# Designing a nanobody against Cmr5

The target is the bacterial CRISPR type III-B/RAMP module-associated protein Cmr5.

Target sequence: MANKTLEQEIAKFAYEKVKNSSENDKRNFKKLPALIITNGLIPTLAYYKEERNIYEAISDWLKNKKLIEGDALNYLLNSHSETLRRATLEVLKLSEYLKRFSEIEGE

Starting nanobody, numbered sequentially along the chain: QVQLQESGGGLVQAGGSLRLSCAASGSTFSIRDAGWYRQAPGKQRELVAVILDDLAFYADSVKGRFTISRDNAKNTVYLQMDSLRPEDTAVYYCNARYRGSSGDQYWGQGTQVTVSS

The two are predicted to dock like this:
Amino acid sequence: MANKTLEQEIAKFAYEKVKNSSENDKRNFKKLPALIITNGLIPTLAYYKEERNIYEAISDWLKNKKLIEGDALNYLLNSHSETLRRATLEVLKLSEYLKRFSEIEGE
Amino acid sequence: QVQLQESGGGLVQAGGSLRLSCAASGSTFSIRDAGWYRQAPGKQRELVAVILDDLAFYADSVKGRFTISRDNAKNTVYLQMDSLRPEDTAVYYCNARYRGSSGDQYWGQGTQVTVSS
């Protein structure tokens, strides 16, 4: 059974990040699910370290879910594998909504 | 070929209501996501509301006053606009993406909404 309250939370967060984002940010959001699937969460965070809006979208969501503290990349590099696994699943869910909203708003 | 047709626009007094409809023709696919956009003269087009599956999202300027909904059986998307203000005056456009349509989006021609003070 799908939890619509959790789906609403993720979608609302993604909408807020995308609605004020630049076209460059929207292009990056569209790539995000594939990058995570192909390379994993840690390499994806490292790749976007200088892309503040992309990095902060991921970091803010993970802080909201209480899966990290402080800097996302540093925390996850030093975390247990179960924390990294959960964080990766959460960011994959978020990334699909970030992509969908970017497709709607960036057309 | 899918075509979207907006209707329900018109002239209304401030504080009044209008219901916009966006109906699809030429498609057997259900709506994946859809949105309403508006453009006032001399301004950039802005998102008003979007519906992803059954989840609705709104621009801050219309939150609490507008409601987006859809009827999958009719392949129609609605925008209920209440407590209208002169600032809501614009051409309103609908946009939709359909399941199984290779992800292409489709736009309507627009419907004029004019709110007099």
């Amino acid at each position: 059974m799908a939890n619509k309250t959790l789906e609403q939370e993720i979608a609302k967060f993604a909408y807020e990040k995308v609605k004020n984002s630049s076209e460059n940010d929207k292009r990056n959001f569209k790539k995000l699910p594939a990058l995570i699937i192909t390379n994993g969460l840690i390499p994806t965070l490292a790749y976007y370290k200088e892309e503040r809006n992309i990095y902060e979208a991921i970091s803010d969501w993970l802080k909201n879910k209480k899966l990290i503290e402080g800097d996302a990349l540093n925390y996850l590099l030093n975390s247990h594998s179960e924390t990294l696994r959960r964080a990766t699943l959460e960011v994959l869910k978020l990334s699909e909504y970030l992509k969908r909203f970017s497709e709607i708003e960036g057309e | 070929q899918v075509q979207l047709q907006e209707s329900g626009g018109g002239l209304v007094q401030a504080g009044g209501s209008l219901r916009l409809s966006c109906a699809a023709s030429g498609s057997t696919f259900s709506i994946r996501d859809a949105g309403w956009y508006r453009q006032a003269p001399g301004k950039q087009r802005e998102l008003v509301a979007v519906i992803l599956d059954d989840l609705a999202f709104y621009a801050d300027s219309v939150k609490g006053r507008f409601t987006i909904s859809r009827d999958n059986a009719k392949n129609t998307v609605y925008l209920q606009m209440d407590s209208l203000r002169p600032e809501d005056t614009a051409v309103y456009y609908c946009n939709a993406r359909y399941r199984g349509s290779s992800g292409d989006q489709y736009w309507g021609q627009g419907t004029q909404v004019t709110v007099s003070s």

All structures and outcomes here are computational predictions, and none has been tested experimentally.

## Leu55Arg/Tyr58Trp

The starting nanobody is our first template. In its CDR2, Leu55 rests against target Glu7 and Gln8, and Tyr58 makes a backbone hydrogen bond to target Tyr15. Replacing both is computed to be unfavorable. The design has no reliable placement on Cmr5. Arginine might seem a natural partner for Glu7, but either larger side chain may be hard to accommodate.

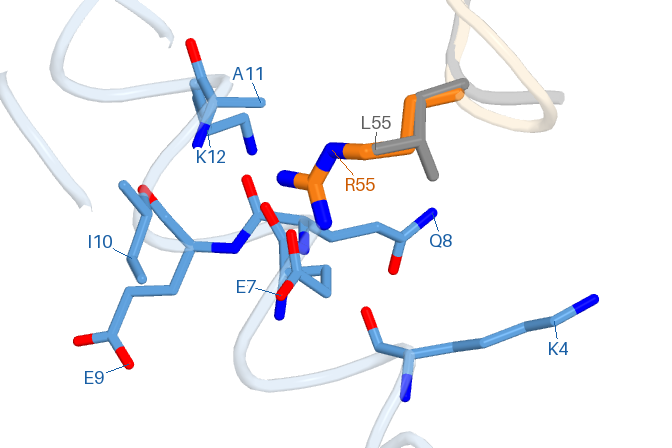
Leu55Arg overlaid on the template's pose, with the old side chain gray, the new one orange, and target residues including Glu7 and Gln8 blue. Dashes in these pictures mark polar contacts in a single prediction; the text counts only contacts that most of the models share.

## Leu55Phe/Phe57Ser

Binder Leu55 touches target Glu7 and Gln8, while Phe57 lies against target Ala11, Lys12, Tyr15 and Phe101. This pair is computed to be unfavorable, and the binding mode becomes uncertain. Serine would leave a largely nonpolar patch uncovered, although the new ring at 55 could share the blame.

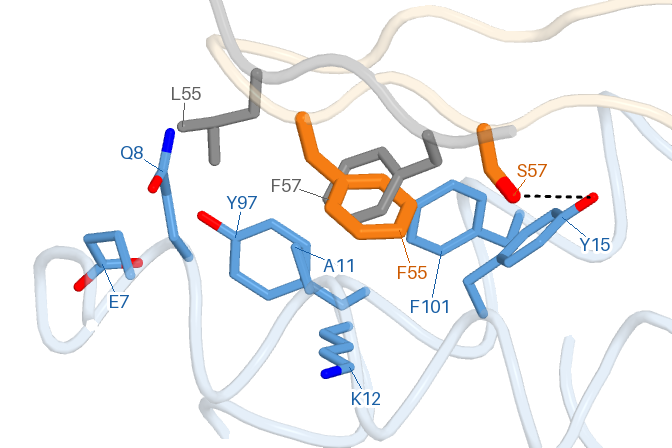
Leu55Phe/Phe57Ser beside target Glu7, Gln8, Tyr15 and Phe101.

## Phe57Tyr/Gln105Met

Here binder Phe57, next to target Tyr15 and Phe101, gains a hydroxyl, and CDR3 Gln105, which has no stable contact, becomes methionine. The computed effect is unfavorable. No convincing complex emerges. Burying a hydroxyl without a partner could be costly, but I cannot separate that from the methionine's effect.

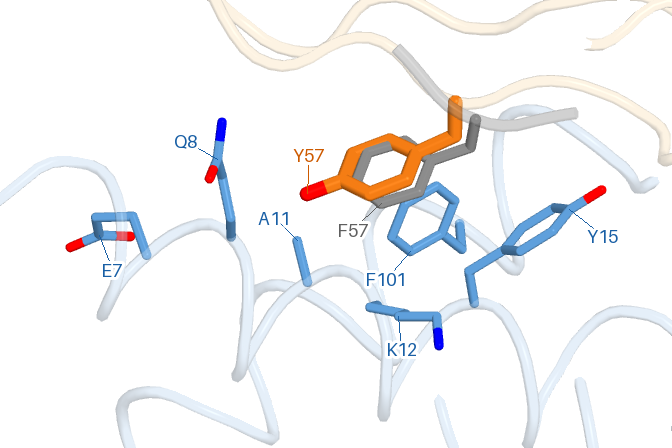
Phe57Tyr with target Ala11, Lys12, Tyr15 and Phe101.

## Arg32Gln/Asp33Leu/Leu55Ile

In CDR1, Arg32 forms a salt bridge with target Glu103 while sitting near the like-charged Arg100, and Asp33 touches target Ile104. Binder Leu55 lies on target Glu7 and Gln8. Changing all three is computed to be unfavorable. The nanobody's position is left unresolved, perhaps because CDR1 loses its charges or because isoleucine's branching fits poorly.

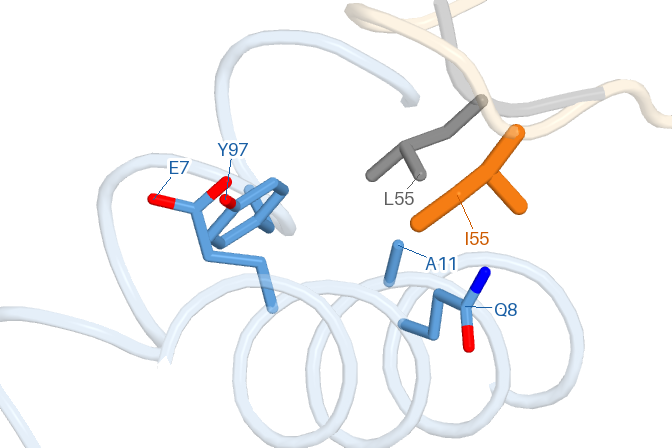
Leu55Ile near target Glu7, Gln8, Ala11 and Tyr97.

## Leu55Phe

This design changes only binder Leu55, the neighbor of target Glu7 and Gln8. On its own, phenylalanine is computed to be unfavorable. It gives no dependable pose, which suggests that hydrophobicity is not enough and that leucine's shape suits this helical surface better than a rigid ring.

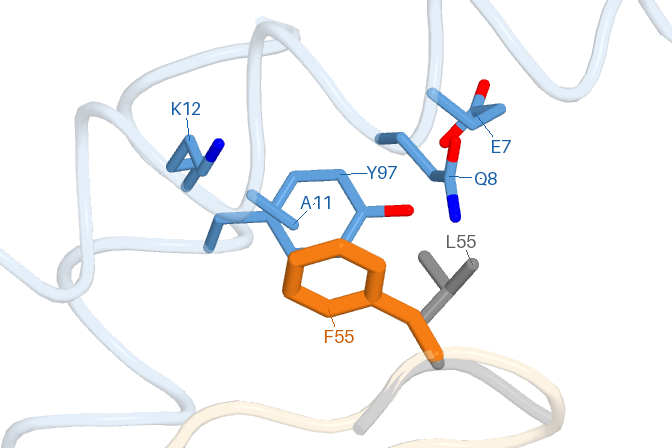
Leu55Phe superposed on the template's pose, near target Glu7, Gln8 and Tyr97.

## Asp104Ile/Gln105Ser

Neither Asp104 nor Gln105 in CDR3 touches the target consistently. Their joint replacement is computed to be favorable, and this design becomes the template. The new residues make no lasting contact either, but framework Trp107 now packs against target Glu107. Removing a negative charge may ease the approach of that acidic residue, though neither substitution is tested alone.

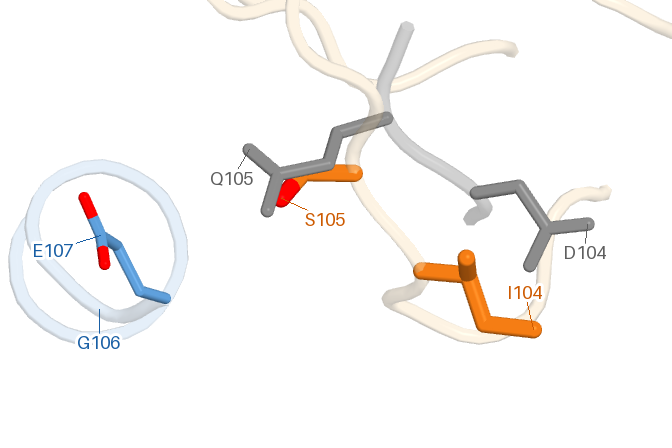
Asp104Ile/Gln105Ser with target Gly106 and Glu107.

## Asp53Glu

Binder Asp53 forms a salt bridge with target Arg100. Lengthening it by one methylene is computed to be strongly unfavorable. The nanobody can no longer be placed with confidence. Since the charge is unchanged, I infer that the reach and orientation of the carboxylate matter.

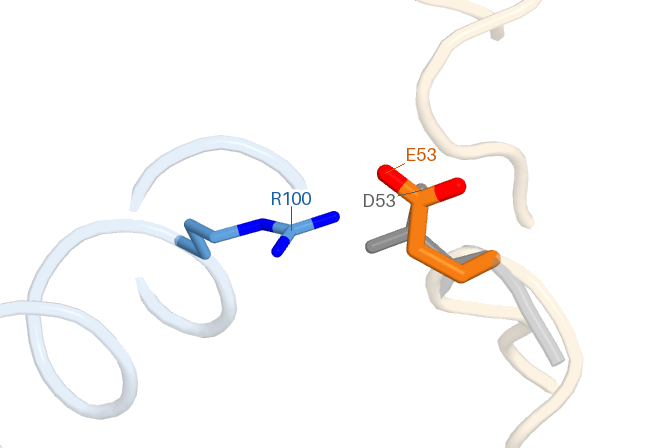
Asp53Glu with target Arg100.

## Ser101Asn

Ser101 in CDR3 has no regular partner on Cmr5. Asparagine here is computed to be essentially neutral, so the template keeps serine. The new side chain finds no steady partner either, which probably explains the indifference.

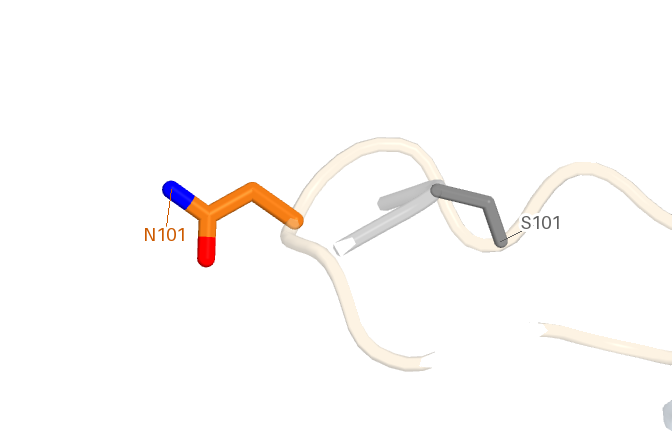
Ser101Asn, with the template laid onto the new pose and no target residue close enough to show.

## Asp33Arg

In the current template, binder Asp33 pairs with target Arg100 and touches Ile104. Reversing its charge is computed to be unfavorable. There is no well-defined complex to inspect, but trading a salt bridge for repulsion is a plausible cause, especially with binder Arg32 already near target Arg100.

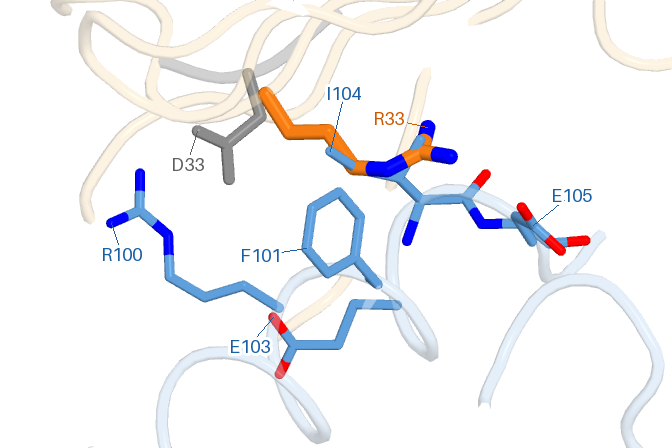
Asp33Arg overlaid on the template's pose, with target Arg100, Glu103 and Ile104.

## Asp33Trp/Phe57Leu

These substitutions replace the binder's Asp33, paired with target Arg100, and its Phe57, seated on target Ala11, Lys12, Tyr15 and Phe101. Together they are computed to be highly unfavorable, leaving no trustworthy pose. The missing salt bridge, the bulk of tryptophan and the loss of the flat ring at 57 could each contribute.

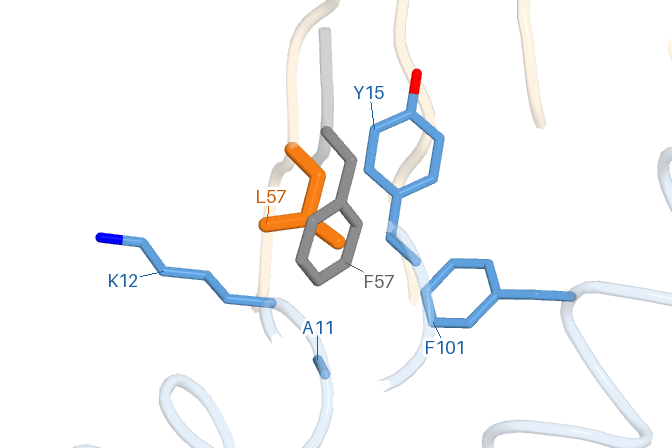
Phe57Leu among target Ala11, Lys12, Tyr15 and Phe101.

## Tyr58Ser

Binder Tyr58 only grazes target Tyr15 in this template. Serine is computed to be strongly favorable and is carried forward. The backbone hydrogen bond to Tyr15 returns. Farther away, binder Tyr37 and Asn95 pack against target Glu107, and binder Arg45 hydrogen-bonds to its backbone, while binder Leu47 and Leu52 lose contact with target Tyr15 and Ile104, respectively. The smaller side chain seems to let the whole nanobody settle differently.

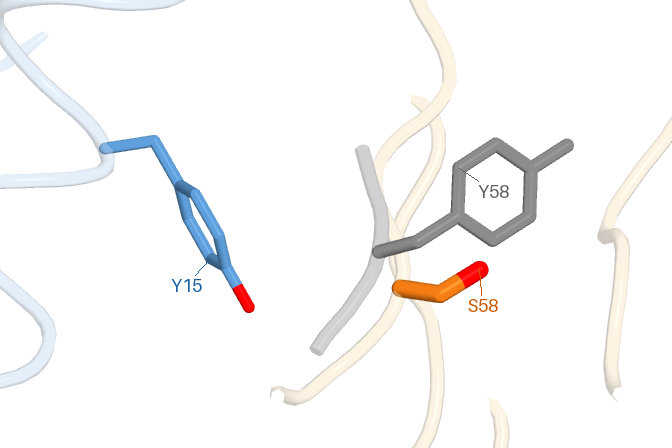
Tyr58Ser beside target Tyr15.

## Ala56Gly/Ser58Tyr/Arg99Ala

Binder Ser58, with its backbone bond to target Tyr15, reverts to tyrosine, while Ala56 and Arg99, both without stable contacts, are trimmed. The combination is computed to be unfavorable. Tyr58 keeps the bond and the other two remain unengaged, but binder Val50 and Leu55 lose their packing against target Tyr15 and Tyr97, respectively. Given the previous design, I suspect the tyrosine's bulk; the hydrogen bond alone does not explain serine's advantage.

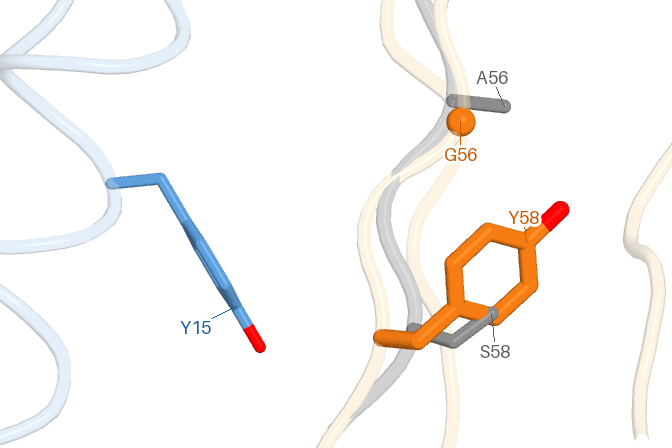
Ala56Gly/Ser58Tyr with target Tyr15.

## Asp33Asn/Val50Phe/Phe57Val

Binder Asp33 bridges to target Arg100, close to the like-charged Glu103. Val50 contacts target Tyr15, Phe101 and Ile104, and binder Phe57 shares the two aromatics. This triple substitution is computed to be very unfavorable, and its placement is unreliable. It may crowd the hydrophobic patch at 50, underfill it at 57 and weaken the attraction to Arg100.

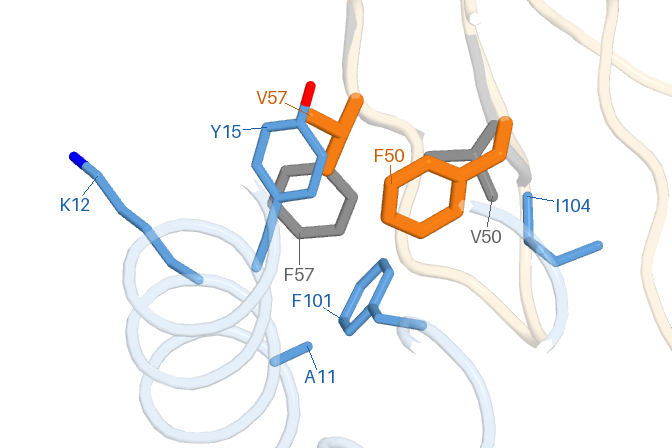
Val50Phe/Phe57Val superposed on the template's pose, with target Tyr15, Phe101 and Ile104.

## Ala56Gly/Tyr98Phe/Arg99Ser

Ala56 in CDR2 and Tyr98 and Arg99 in CDR3 all lack persistent target contacts. The computed result of replacing them is favorable, making this the new template. None of the new residues engages Cmr5 steadily, although binder Leu55 regains contact with target Glu7. A change in loop conformation is possible, but the contacts do not really explain the gain or single out a substitution.

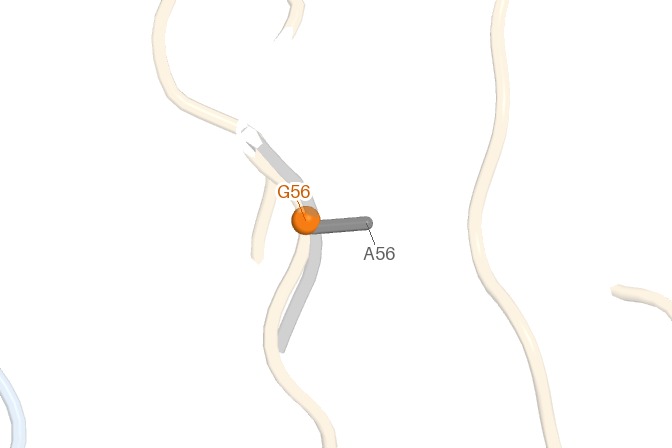
Ala56Gly, with no target residue near enough to draw.

## Ser58Ala

Binder Ser58 meets target Tyr15 through a backbone hydrogen bond. Removing its hydroxyl is computed to make little difference, and serine stays in the template. Ala58 makes the same bond, so small size is probably what counts here.

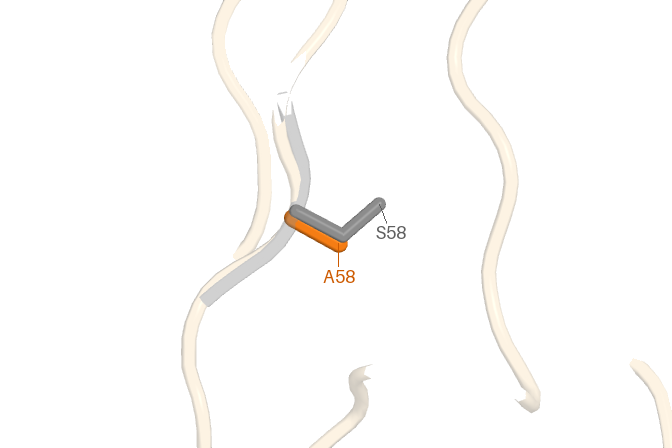
Ser58Ala, shown with no target residue in range.

## Val50Met/Leu52Tyr

Binder Val50 sits against target Tyr15, Phe101 and Ile104, and Leu52 against target Tyr97, Arg100 and Phe101. Enlarging both is computed to be strongly unfavorable. The design finds no clear binding mode. As with the design containing Phe50, a likely reading is that there is little spare room around target Phe101.

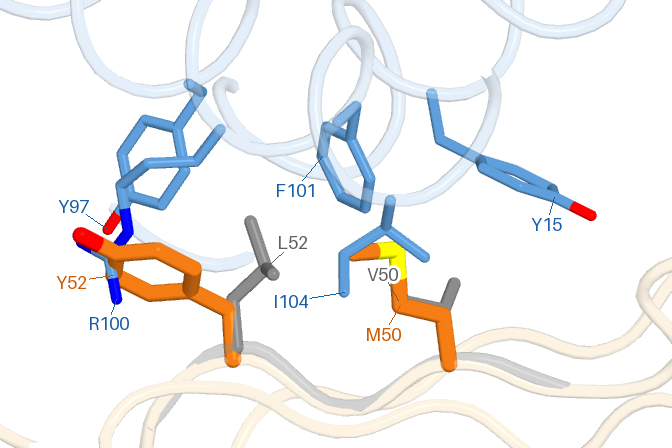
Val50Met/Leu52Tyr overlaid on the template's pose, with target Tyr15, Tyr97, Arg100, Phe101 and Ile104.

## Arg32Pro/Leu52Val/Ser105Gln

In the template, Arg32 pairs with target Glu103, Leu52 touches target Tyr97, Arg100 and Phe101, and Ser105 now hydrogen-bonds to target Glu107. The three substitutions are computed to be markedly unfavorable.

Pro32 has no stable contact, Val52 keeps leucine's partners, and Gln105 bonds to the backbone of target Glu103 and Gly106. Binder Asp33 and Arg97 gain packing against target Arg100 and Ile104, respectively, but framework Tyr37 and Arg45 let go of target Glu107, and Leu47 of target Ile104. The lost salt bridge and looser hold on Glu107 probably outweigh the gains, and proline may also distort CDR1.

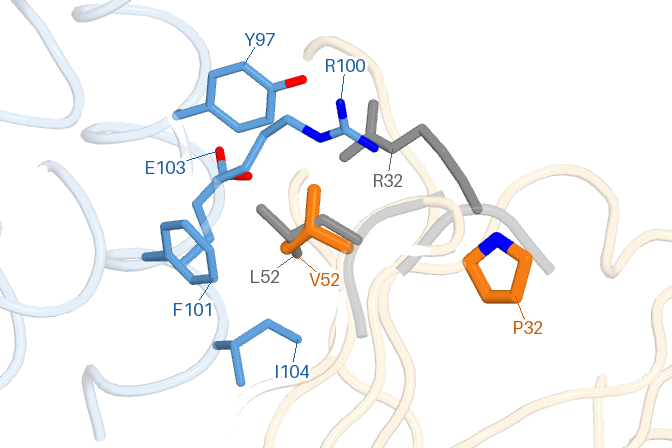
Arg32Pro/Leu52Val with target Tyr97, Arg100, Phe101 and Glu103.

## Leu55Gly

Binder Leu55 now lies across target Glu7, Gln8 and Tyr97. Deleting its side chain is computed to be highly unfavorable, and the pose becomes indeterminate. Leucine likely supplies packing that spans two helical segments, and a glycine next to Gly56 may also leave CDR2 too flexible.

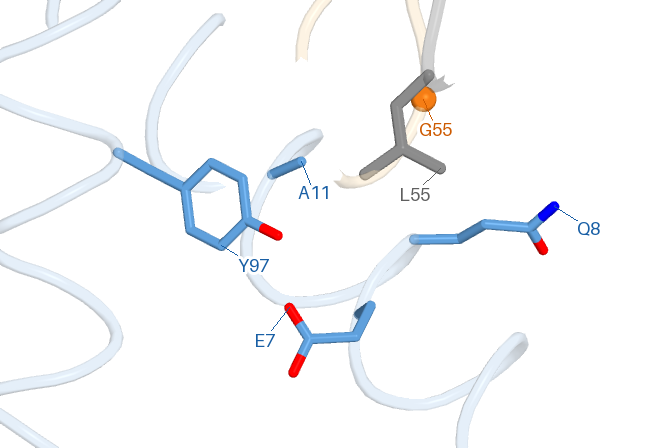
Leu55Gly superposed on the template's pose, with target Glu7, Gln8, Ala11 and Tyr97.

## What the predictions favor

The best design carries Ala56Gly/Tyr58Ser/Tyr98Phe/Arg99Ser/Asp104Ile/Gln105Ser. It is computed to be far more favorable than the start, with a confidently predicted interface.

Final sequence: QVQLQESGGGLVQAGGSLRLSCAASGSTFSIRDAGWYRQAPGKQRELVAVILDDLGFSADSVKGRFTISRDNAKNTVYLQMDSLRPEDTAVYYCNARFSGSSGISYWGQGTQVTVSS

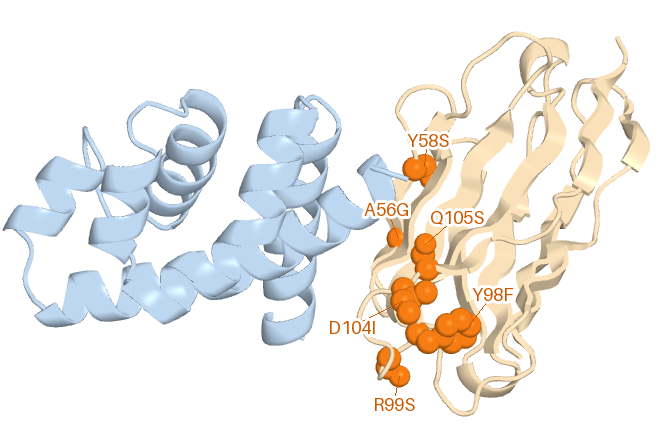
The whole final complex, with Cmr5 pale blue, the nanobody pale orange and side chains that differ from the start as orange spheres.

The predictions favor keeping the hydrophobic face of CDR2. Compact aliphatic Val50 and Leu52 and aromatic Phe57 cover the target patch formed by Tyr15, Tyr97, Phe101 and Ile104, while Leu55 reaches target Glu7, Gln8 and Tyr97. Every design that alters these positions fares worse, although only 55 is tested alone. At 58, where the contact runs through the backbone, a small serine or alanine is preferred.

Around that core, the favored design pairs binder Asp33 and Asp53 with target Arg100, Arg32 with target Glu103, and Asp60 with target Lys19. It also gathers binder Tyr37, Arg45, Asn95, Arg97, Ser105 and Trp107 around target Glu107.

The predictions argue against a longer acid at binder position 53, a positive charge at 33, glycine or phenylalanine at 55, and a large aromatic at 58. With less certainty, they also discourage adding bulk at 50 and 52 or replacing Arg32 or Phe57. The computed gains come from leaving the core intact and changing residues that had little direct contact with Cmr5.